Engineer: The target is a eukaryotic glutathione peroxidase: MSTADTIYQFTVKDANNKEVSLDKYKGKVLVIVNVASQCGLGDSNYTQLKDLLSKYKSQGLEVAAFPCNQFGGQEPACELDIKKFVESKFNFEPDLYAKIDVNGDNADPLYKFLKKEKGGTLIDAIKWNFTKFLVDRNGKVTKRYGPTTDPKNMVPDIEALLAE

The starting design is a 69-residue minibinder: PFFTDEDLDGFAEFIEGQVPVEDPRRAAAEFFEDMMEEDRDDKFSDEELEELRRQFEEVGRRIERRMAQ

Co-folded model of the target and the binder:
Amino acid sequence: MSTADTIYQFTVKDANNKEVSLDKYKGKVLVIVNVASQCGLGDSNYTQLKDLLSKYKSQGLEVAAFPCNQFGGQEPACELDIKKFVESKFNFEPDLYAKIDVNGDNADPLYKFLKKEKGGTLIDAIKWNFTKFLVDRNGKVTKRYGPTTDPKNMVPDIEALLAE
Amino acid sequence: PFFTDEDLDGFAEFIEGQVPVEDPRRAAAEFFEDMMEEDRDDKFSDEELEELRRQFEEVGRRIERRMAQ
């Protein structure tokens, strides 16, 4: 299987600005989500993502969260403050990465790839905070979920990928 | 409501910034329809859909007010 067709080709920066290869997720089912702590969707999404991770982590689920300030300026804090906020308010410890752009010329290469693999209906741009992508155990992007899909509604798809 | 007032302001700013907006209410309605189509597998009750639709009608009005400034 070529890494050119998977997320494993990408390197991102963690909350301490250190490079992390996404091939660390080989064999895992992964939720990739762009997040904003001041967004009205935050309480429901973080709570439910925490519940998913608690339930499925031992079966191979991981959550990679990418702070993004492009939607209403709702994520202005630095990454370490964002991580502390999510951990303290929601008791939730996803893999939280450096803040990135997801749209436009300066979009992170990971998000350019994600949008190419699973575009939107009319436009491929990410439309708002808490857009989710689901990735199988081989690093292939299988589905995109918009901001209005609660994480709990991803459960049937997550369970199917975990069973593979 | 599904989105906060702050979220609606954010949508207004975002939609206005994507392309030249000729018809703010139509732009907001089209953005709403695109978002709902992307989340097609998620079923909303009729009441939830009506609330979301009302929120994006307000987004359109906010874009209109922003353009008038």

How does it sit?

Analyst: Every structure and outcome here is computed, so each is a plausible prediction that no measurement has confirmed. On the binder's first helix, Asp7 hydrogen-bonds to target Gly40 and Gln74, while Phe11 and Phe14 cover target Phe71, Lys127 and Trp128. On its second helix, Asp34 and Glu38 pair with target Lys127. The following binder loop runs along target Gly146 to Asn153.

Engineer: Binder Phe11 rests against target Trp128. What does F11M do?

Analyst: Predicted binding is about the same, so the start remains the running best. Methionine still meets Trp128, suggesting that this contact needs no aromatic ring.

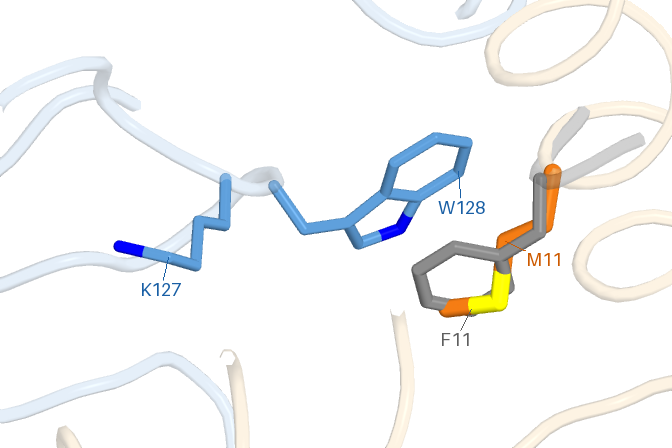
F11M beside target Lys127 and Trp128, with the old side chain gray, the new one orange and target residues blue. The close-ups each come from a single predicted structure, whose polar contacts are dashed; the text goes by what most predictions agree on, which may be fewer bonds.

Engineer: What about T4R with F31V? Binder Thr4 grazes target Gly40, and Phe31 leans on target Lys127.

Analyst: The predicted effect is neutral, and neither is kept. Arg4 hydrogen-bonds to the backbone of target Gln38, while the smaller Val31 hardly reaches Lys127. A gain and a loss may cancel.

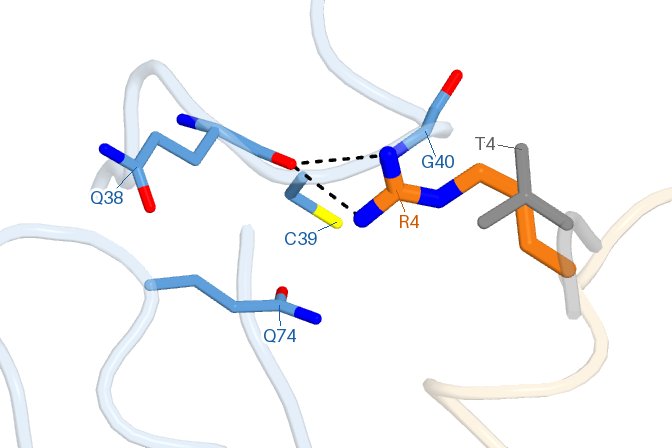
T4R near target Gln38, Cys39, Gly40 and Gln74.

Engineer: Binder Phe2 touches target Leu41 and Thr148, and Glu38 forms salt bridges with target Lys127 and Arg144. How do F2Q and E38K fare together?

Analyst: That design is a poorer predicted binder. It has no reliable pose, so its contacts are unknown. Lysine facing two positive side chains probably causes repulsion, though losing the phenylalanine may also matter.

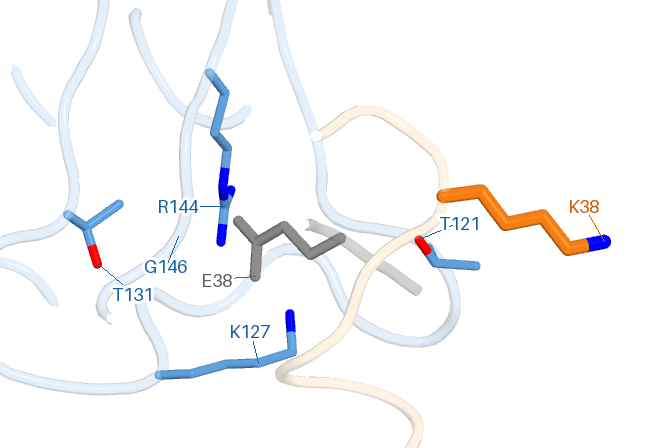
E38K laid onto the earlier design's pose, near target Lys127 and Arg144.

Engineer: And E37S, where the binder's glutamate lies against target Thr121?

Analyst: Predicted binding hardly changes, and the running best stands. Serine keeps the contact and adds a hydrogen bond to Thr121, perhaps offset by binder Asp39 losing bonds to the target backbone.

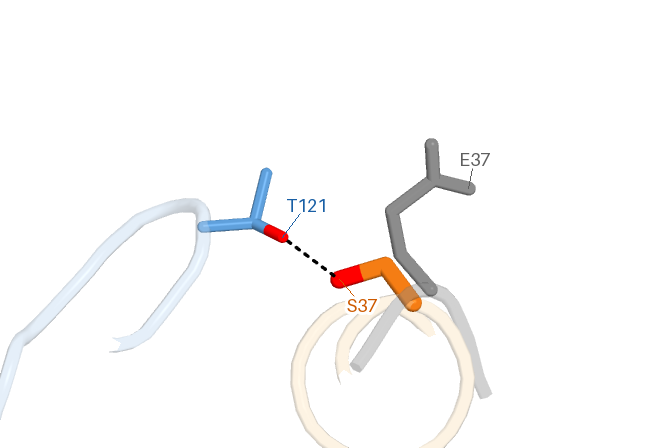
E37S beside target Thr121.

Engineer: Binder Asp42, in the loop, touches target Thr149 and hydrogen-bonds to Asn153. What comes of D42A?

Analyst: It is predicted to strengthen binding greatly, and this design becomes the running best. Alanine only brushes the target, although binder Asp34 gains hydrogen bonds to target Thr121 and Ile123. The local contacts don't explain the gain. Possibly the aspartate is repelled by nearby target Asp150, or pays more to shed water than its hydrogen bond returns.

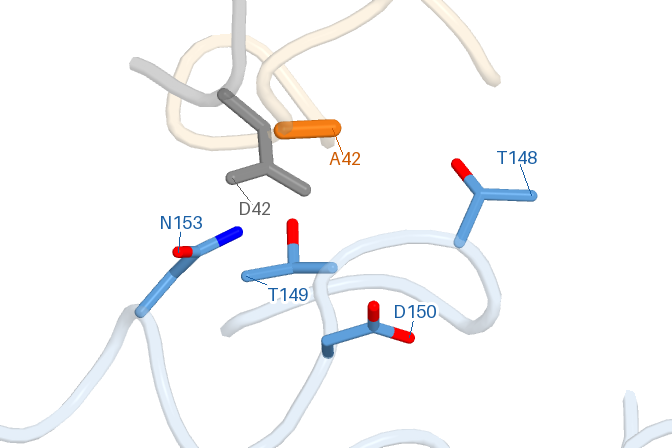
D42A among target Thr148, Thr149, Asp150 and Asn153.

Engineer: With Ala42 in place, what do E38R and D39H do? Binder Glu38 pairs with target Lys127 and Arg144, and Asp39 hydrogen-bonds to target Gly146, Thr148 and Thr149.

Analyst: The predicted effect is strongly negative, and the binder cannot be placed with confidence. Arginine likely repels the basic pair, and histidine may fit poorly where a compact carboxylate accepts hydrogen bonds. Their shares can't be separated.

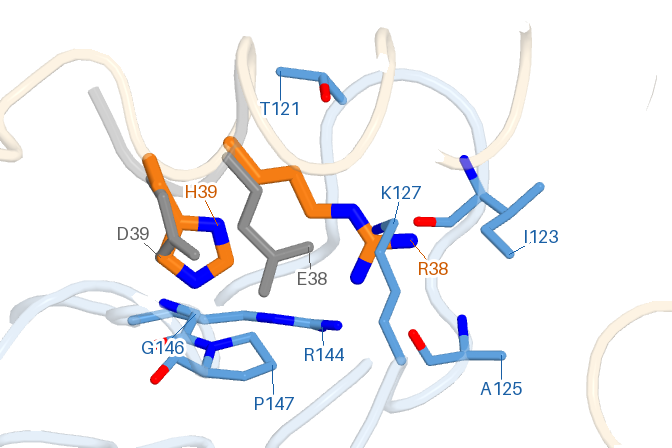
E38R and D39H laid onto the earlier design's pose, near target Lys127, Arg144, Gly146 and Pro147.

Engineer: Binder Asp34 forms a salt bridge with target Lys127 and hydrogen bonds along target Thr121 to Ile123. How does D34W do?

Analyst: It is a far poorer predicted binder. Trp34 lies against Lys127 and bonds to it through the backbone, but the salt bridge and the bonds to Thr121 through Ile123 are gone. Bulk apparently cannot replace that polar network.

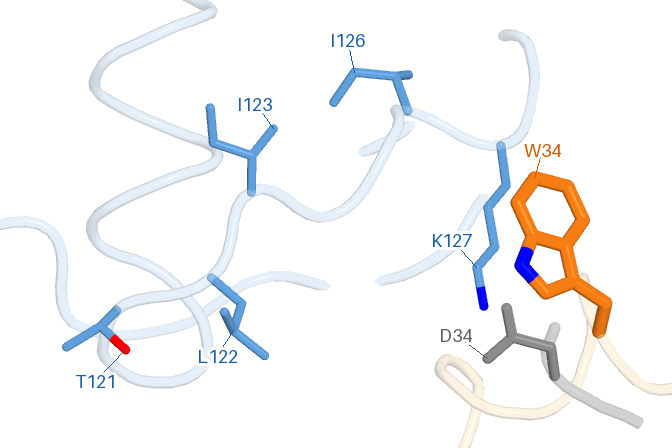
D34W beside target Thr121, Leu122, Ile123 and Lys127.

Engineer: Consider F31L with A42D. Binder Phe31 contacts target Lys127, and Ala42 skims target Thr148, Thr149 and Asn153.

Analyst: The pair is predicted to weaken binding greatly. Leucine keeps the Lys127 contact, and Asp42 regains its bond to Asn153. Given the result of D42A alone, the returning aspartate is the likelier cause.

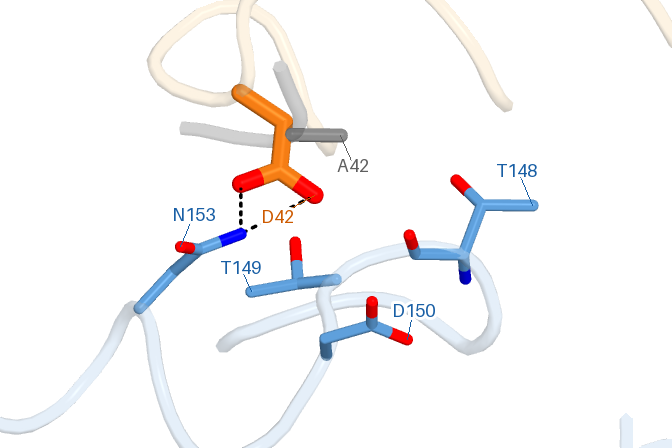
A42D among target Thr148, Thr149, Asp150 and Asn153.

Engineer: Binder Gly10 scarcely reaches target Gly72 and Trp128, while Glu37 sits on target Thr121. What about G10F with E37A?

Analyst: Predicted binding stays level, so neither is carried forward. Phe10 fits against target Phe71 and Trp128, but Ala37 nearly loses Thr121, and binder Phe3 leaves target Leu41 and Thr148. The design seems to trade some contacts for others.

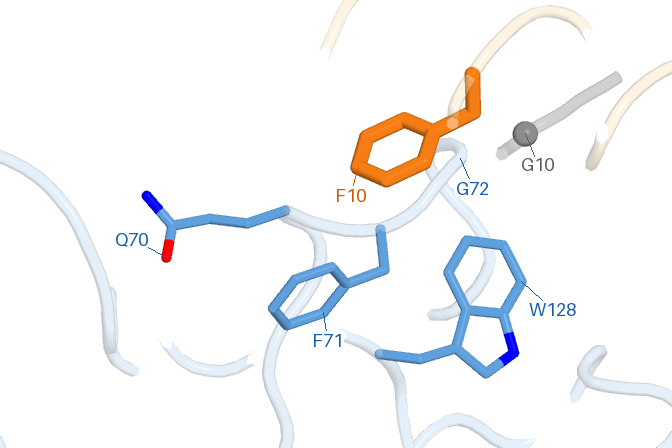
G10F near target Gln70, Phe71, Gly72 and Trp128.

Engineer: And E6R with F14I? Binder Glu6 lightly touches target Gln74, and Phe14 rests on target Phe71 and Lys127.

Analyst: This design is a better predicted binder, and both replacements join the running best. Arg6 hydrogen-bonds to target Gln38 and the Gly73 backbone, while Ile14 nestles against target Phe71 and Trp128. Arginine's reach, isoleucine's fit against the rings, or both could be responsible.

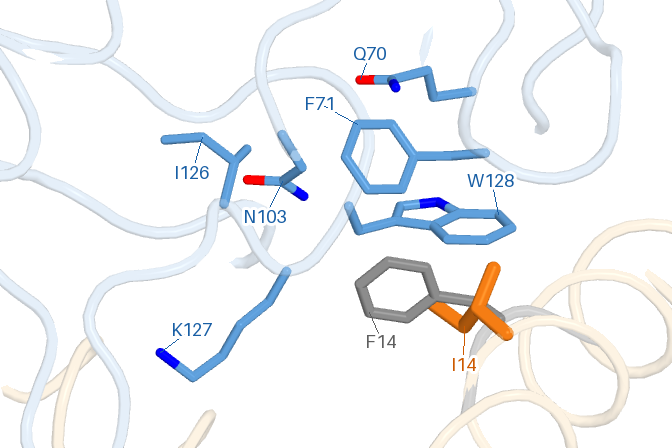
F14I beside target Phe71, Lys127 and Trp128.

Engineer: Binder Met35 now lies against target Lys127 and Pro147. What happens with M35E?

Analyst: The predicted effect is large and negative. Glutamate keeps the proline contact and hydrogen-bonds to target Thr148, but loses Lys127. Methionine probably suits the nonpolar proline ring and lysine stem, where burying a charge would be costly.

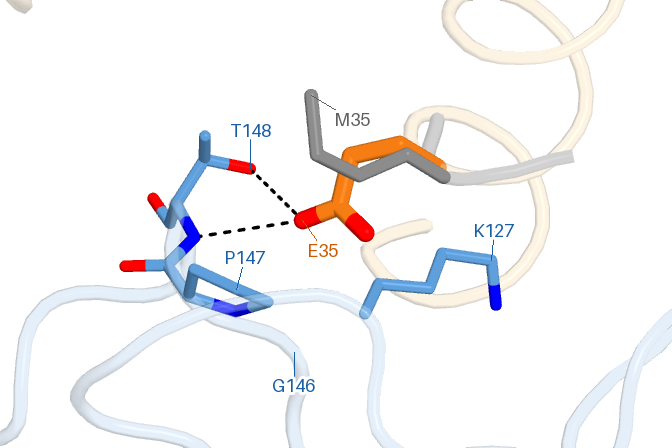
M35E near target Lys127, Gly146, Pro147 and Thr148.

Engineer: How about F11M with E38D? Binder Phe11 still meets target Trp128, and Glu38 bridges target Lys127 and Arg144.

Analyst: Together they are predicted to weaken binding. Met11 keeps its contact, and Asp38 keeps both salt bridges but no longer packs against Arg144. Since F11M alone is neutral in the starting design, the shorter acid is the likelier cause, suggesting that reach matters as well as charge.

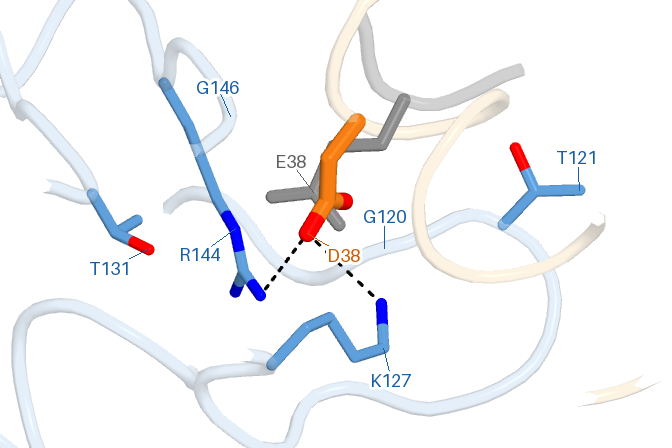
E38D near target Lys127, Arg144 and Gly146.

Engineer: What do F11L and Q18L give? Binder Phe11 is on target Trp128, and Gln18 just brushes target Ile123.

Analyst: The predicted effect is positive, making this the running best. Leu11 holds Trp128, Leu18 meets target Ala125, and binder Val19 and Phe31 gain contact with Ile123. A broader hydrophobic patch is a plausible reason, though neither replacement is isolated.

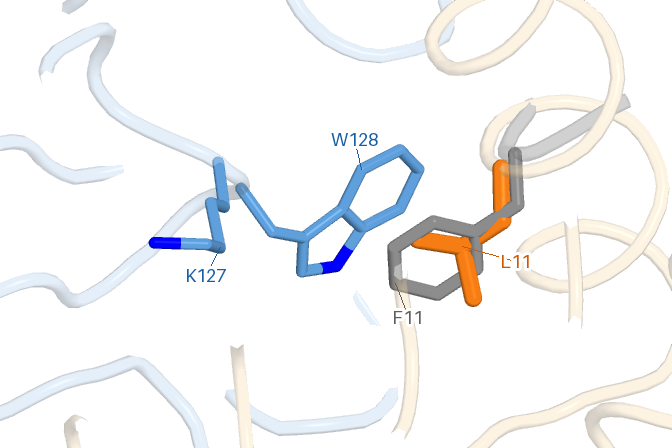
F11L beside target Lys127 and Trp128.

Engineer: Here binder Asp34 bonds to the backbone of target Leu122 and Ile123 and pairs with Lys127. What does D34F do?

Analyst: It gives a poorer predicted binder. Phenylalanine retains only the packing against Leu122, and the hydrophobic contacts with target Ile123 and Ala125 disappear. As with tryptophan, losing the carboxylate's interactions probably explains it.

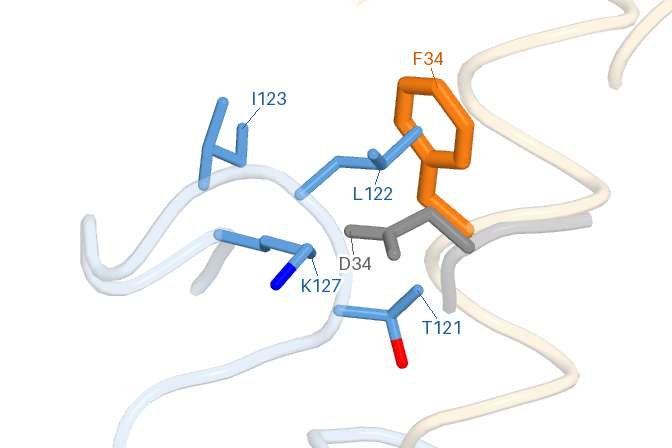
D34F beside target Thr121, Leu122, Ile123 and Lys127.

Engineer: Binder Phe31 spans target Ile123 and Lys127, while Lys43 grazes target Asn153. How do F31W and K43S fare?

Analyst: They are predicted to weaken binding. Both new residues keep the old contacts, but binder Leu18 and Val19 lose target Ala125 and Ile123. The larger ring may crowd that patch, though the serine could contribute.

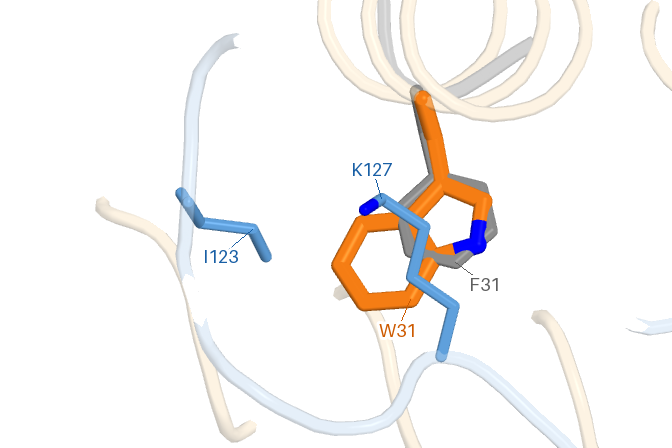
F31W beside target Ile123 and Lys127.

Engineer: And F2T with I14F? Binder Phe2 now only skims target Gly40 and Leu41, and Ile14 contacts target Phe71 and Trp128.

Analyst: Predicted binding is much the same, and the running best stays. Thr2 remains peripheral, while Phe14 swaps Trp128 for target Lys127. The contacts with target Ile123 and Ala125 recede here too, so their loss alone need not be costly. Position 14 seems to accept either hydrophobic residue.

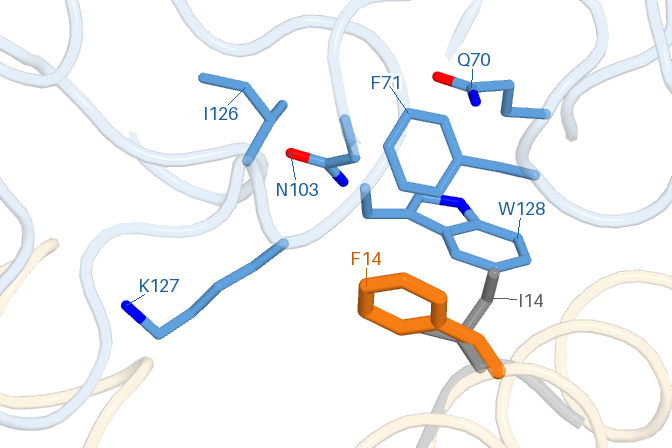
I14F beside target Phe71, Lys127 and Trp128.

Engineer: Binder Asp41 forms a salt bridge with target Lys143 but lies near the like charge of target Asp157. What about D41T?

Analyst: The predicted effect is negative. Threonine hydrogen-bonds to Lys143 and touches target Tyr145, Thr149 and Asn153. The salt bridge seems worth more than the added packing and the relief from repulsion.

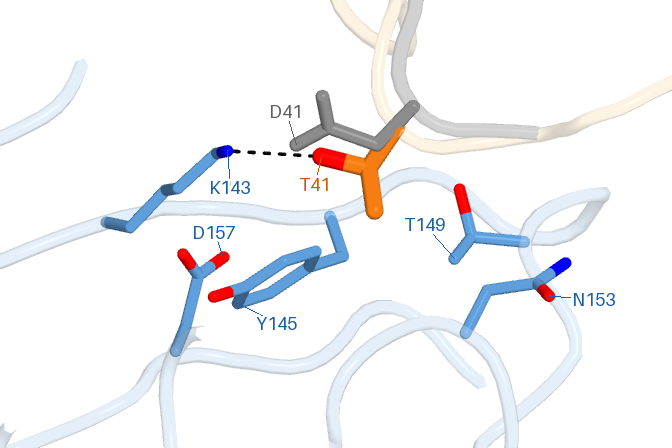
D41T among target Lys143, Tyr145, Thr149, Asn153 and Asp157.

Engineer: Which design is best overall?

Analyst: The one carrying E6R, F11L, F14I, Q18L and D42A. It is a far better predicted binder than the start, with a confidently modelled interface: PFFTDRDLDGLAEIIEGLVPVEDPRRAAAEFFEDMMEEDRDAKFSDEELEELRRQFEEVGRRIERRMAQ

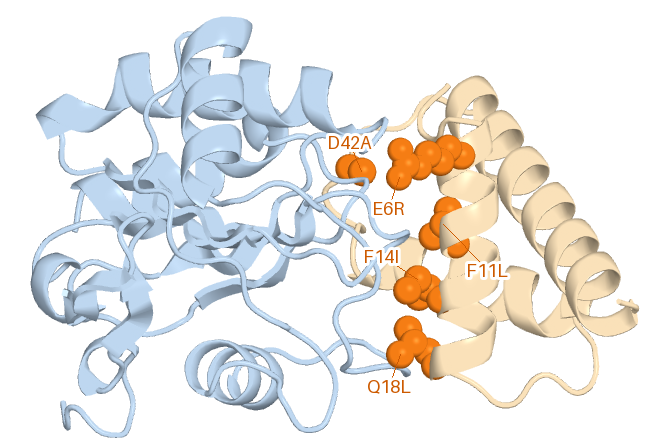
The final complex, with the target pale blue, the binder pale orange and side chains that differ from the start as orange spheres.

Engineer: So what does this target want from a binder?

Analyst: The predictions favor precisely placed acids: binder Asp34 for target Lys127 and the nearby backbone, Glu38 for target Lys127 and Arg144, and Asp41 for target Lys143. Binder Asp39 bonds extensively around target Thr148, though its contribution is never isolated.

They also favor hydrophobic side chains at binder positions 11 and 14 against target Trp128 and Phe71, at 18, 19 and 31 around target Ile123 and Ala125, and methionine at 35 against target Pro147. Binder Arg6 may help through hydrogen bonds at the edge.

At binder position 42, they strongly prefer alanine to aspartate. They disfavor glutamate at 35, aromatic rings at 34, and probably a positive or shortened side chain at 38 and extra bulk at 31. As positions 35 and 42 show, an added hydrogen bond does not by itself make a better predicted binder.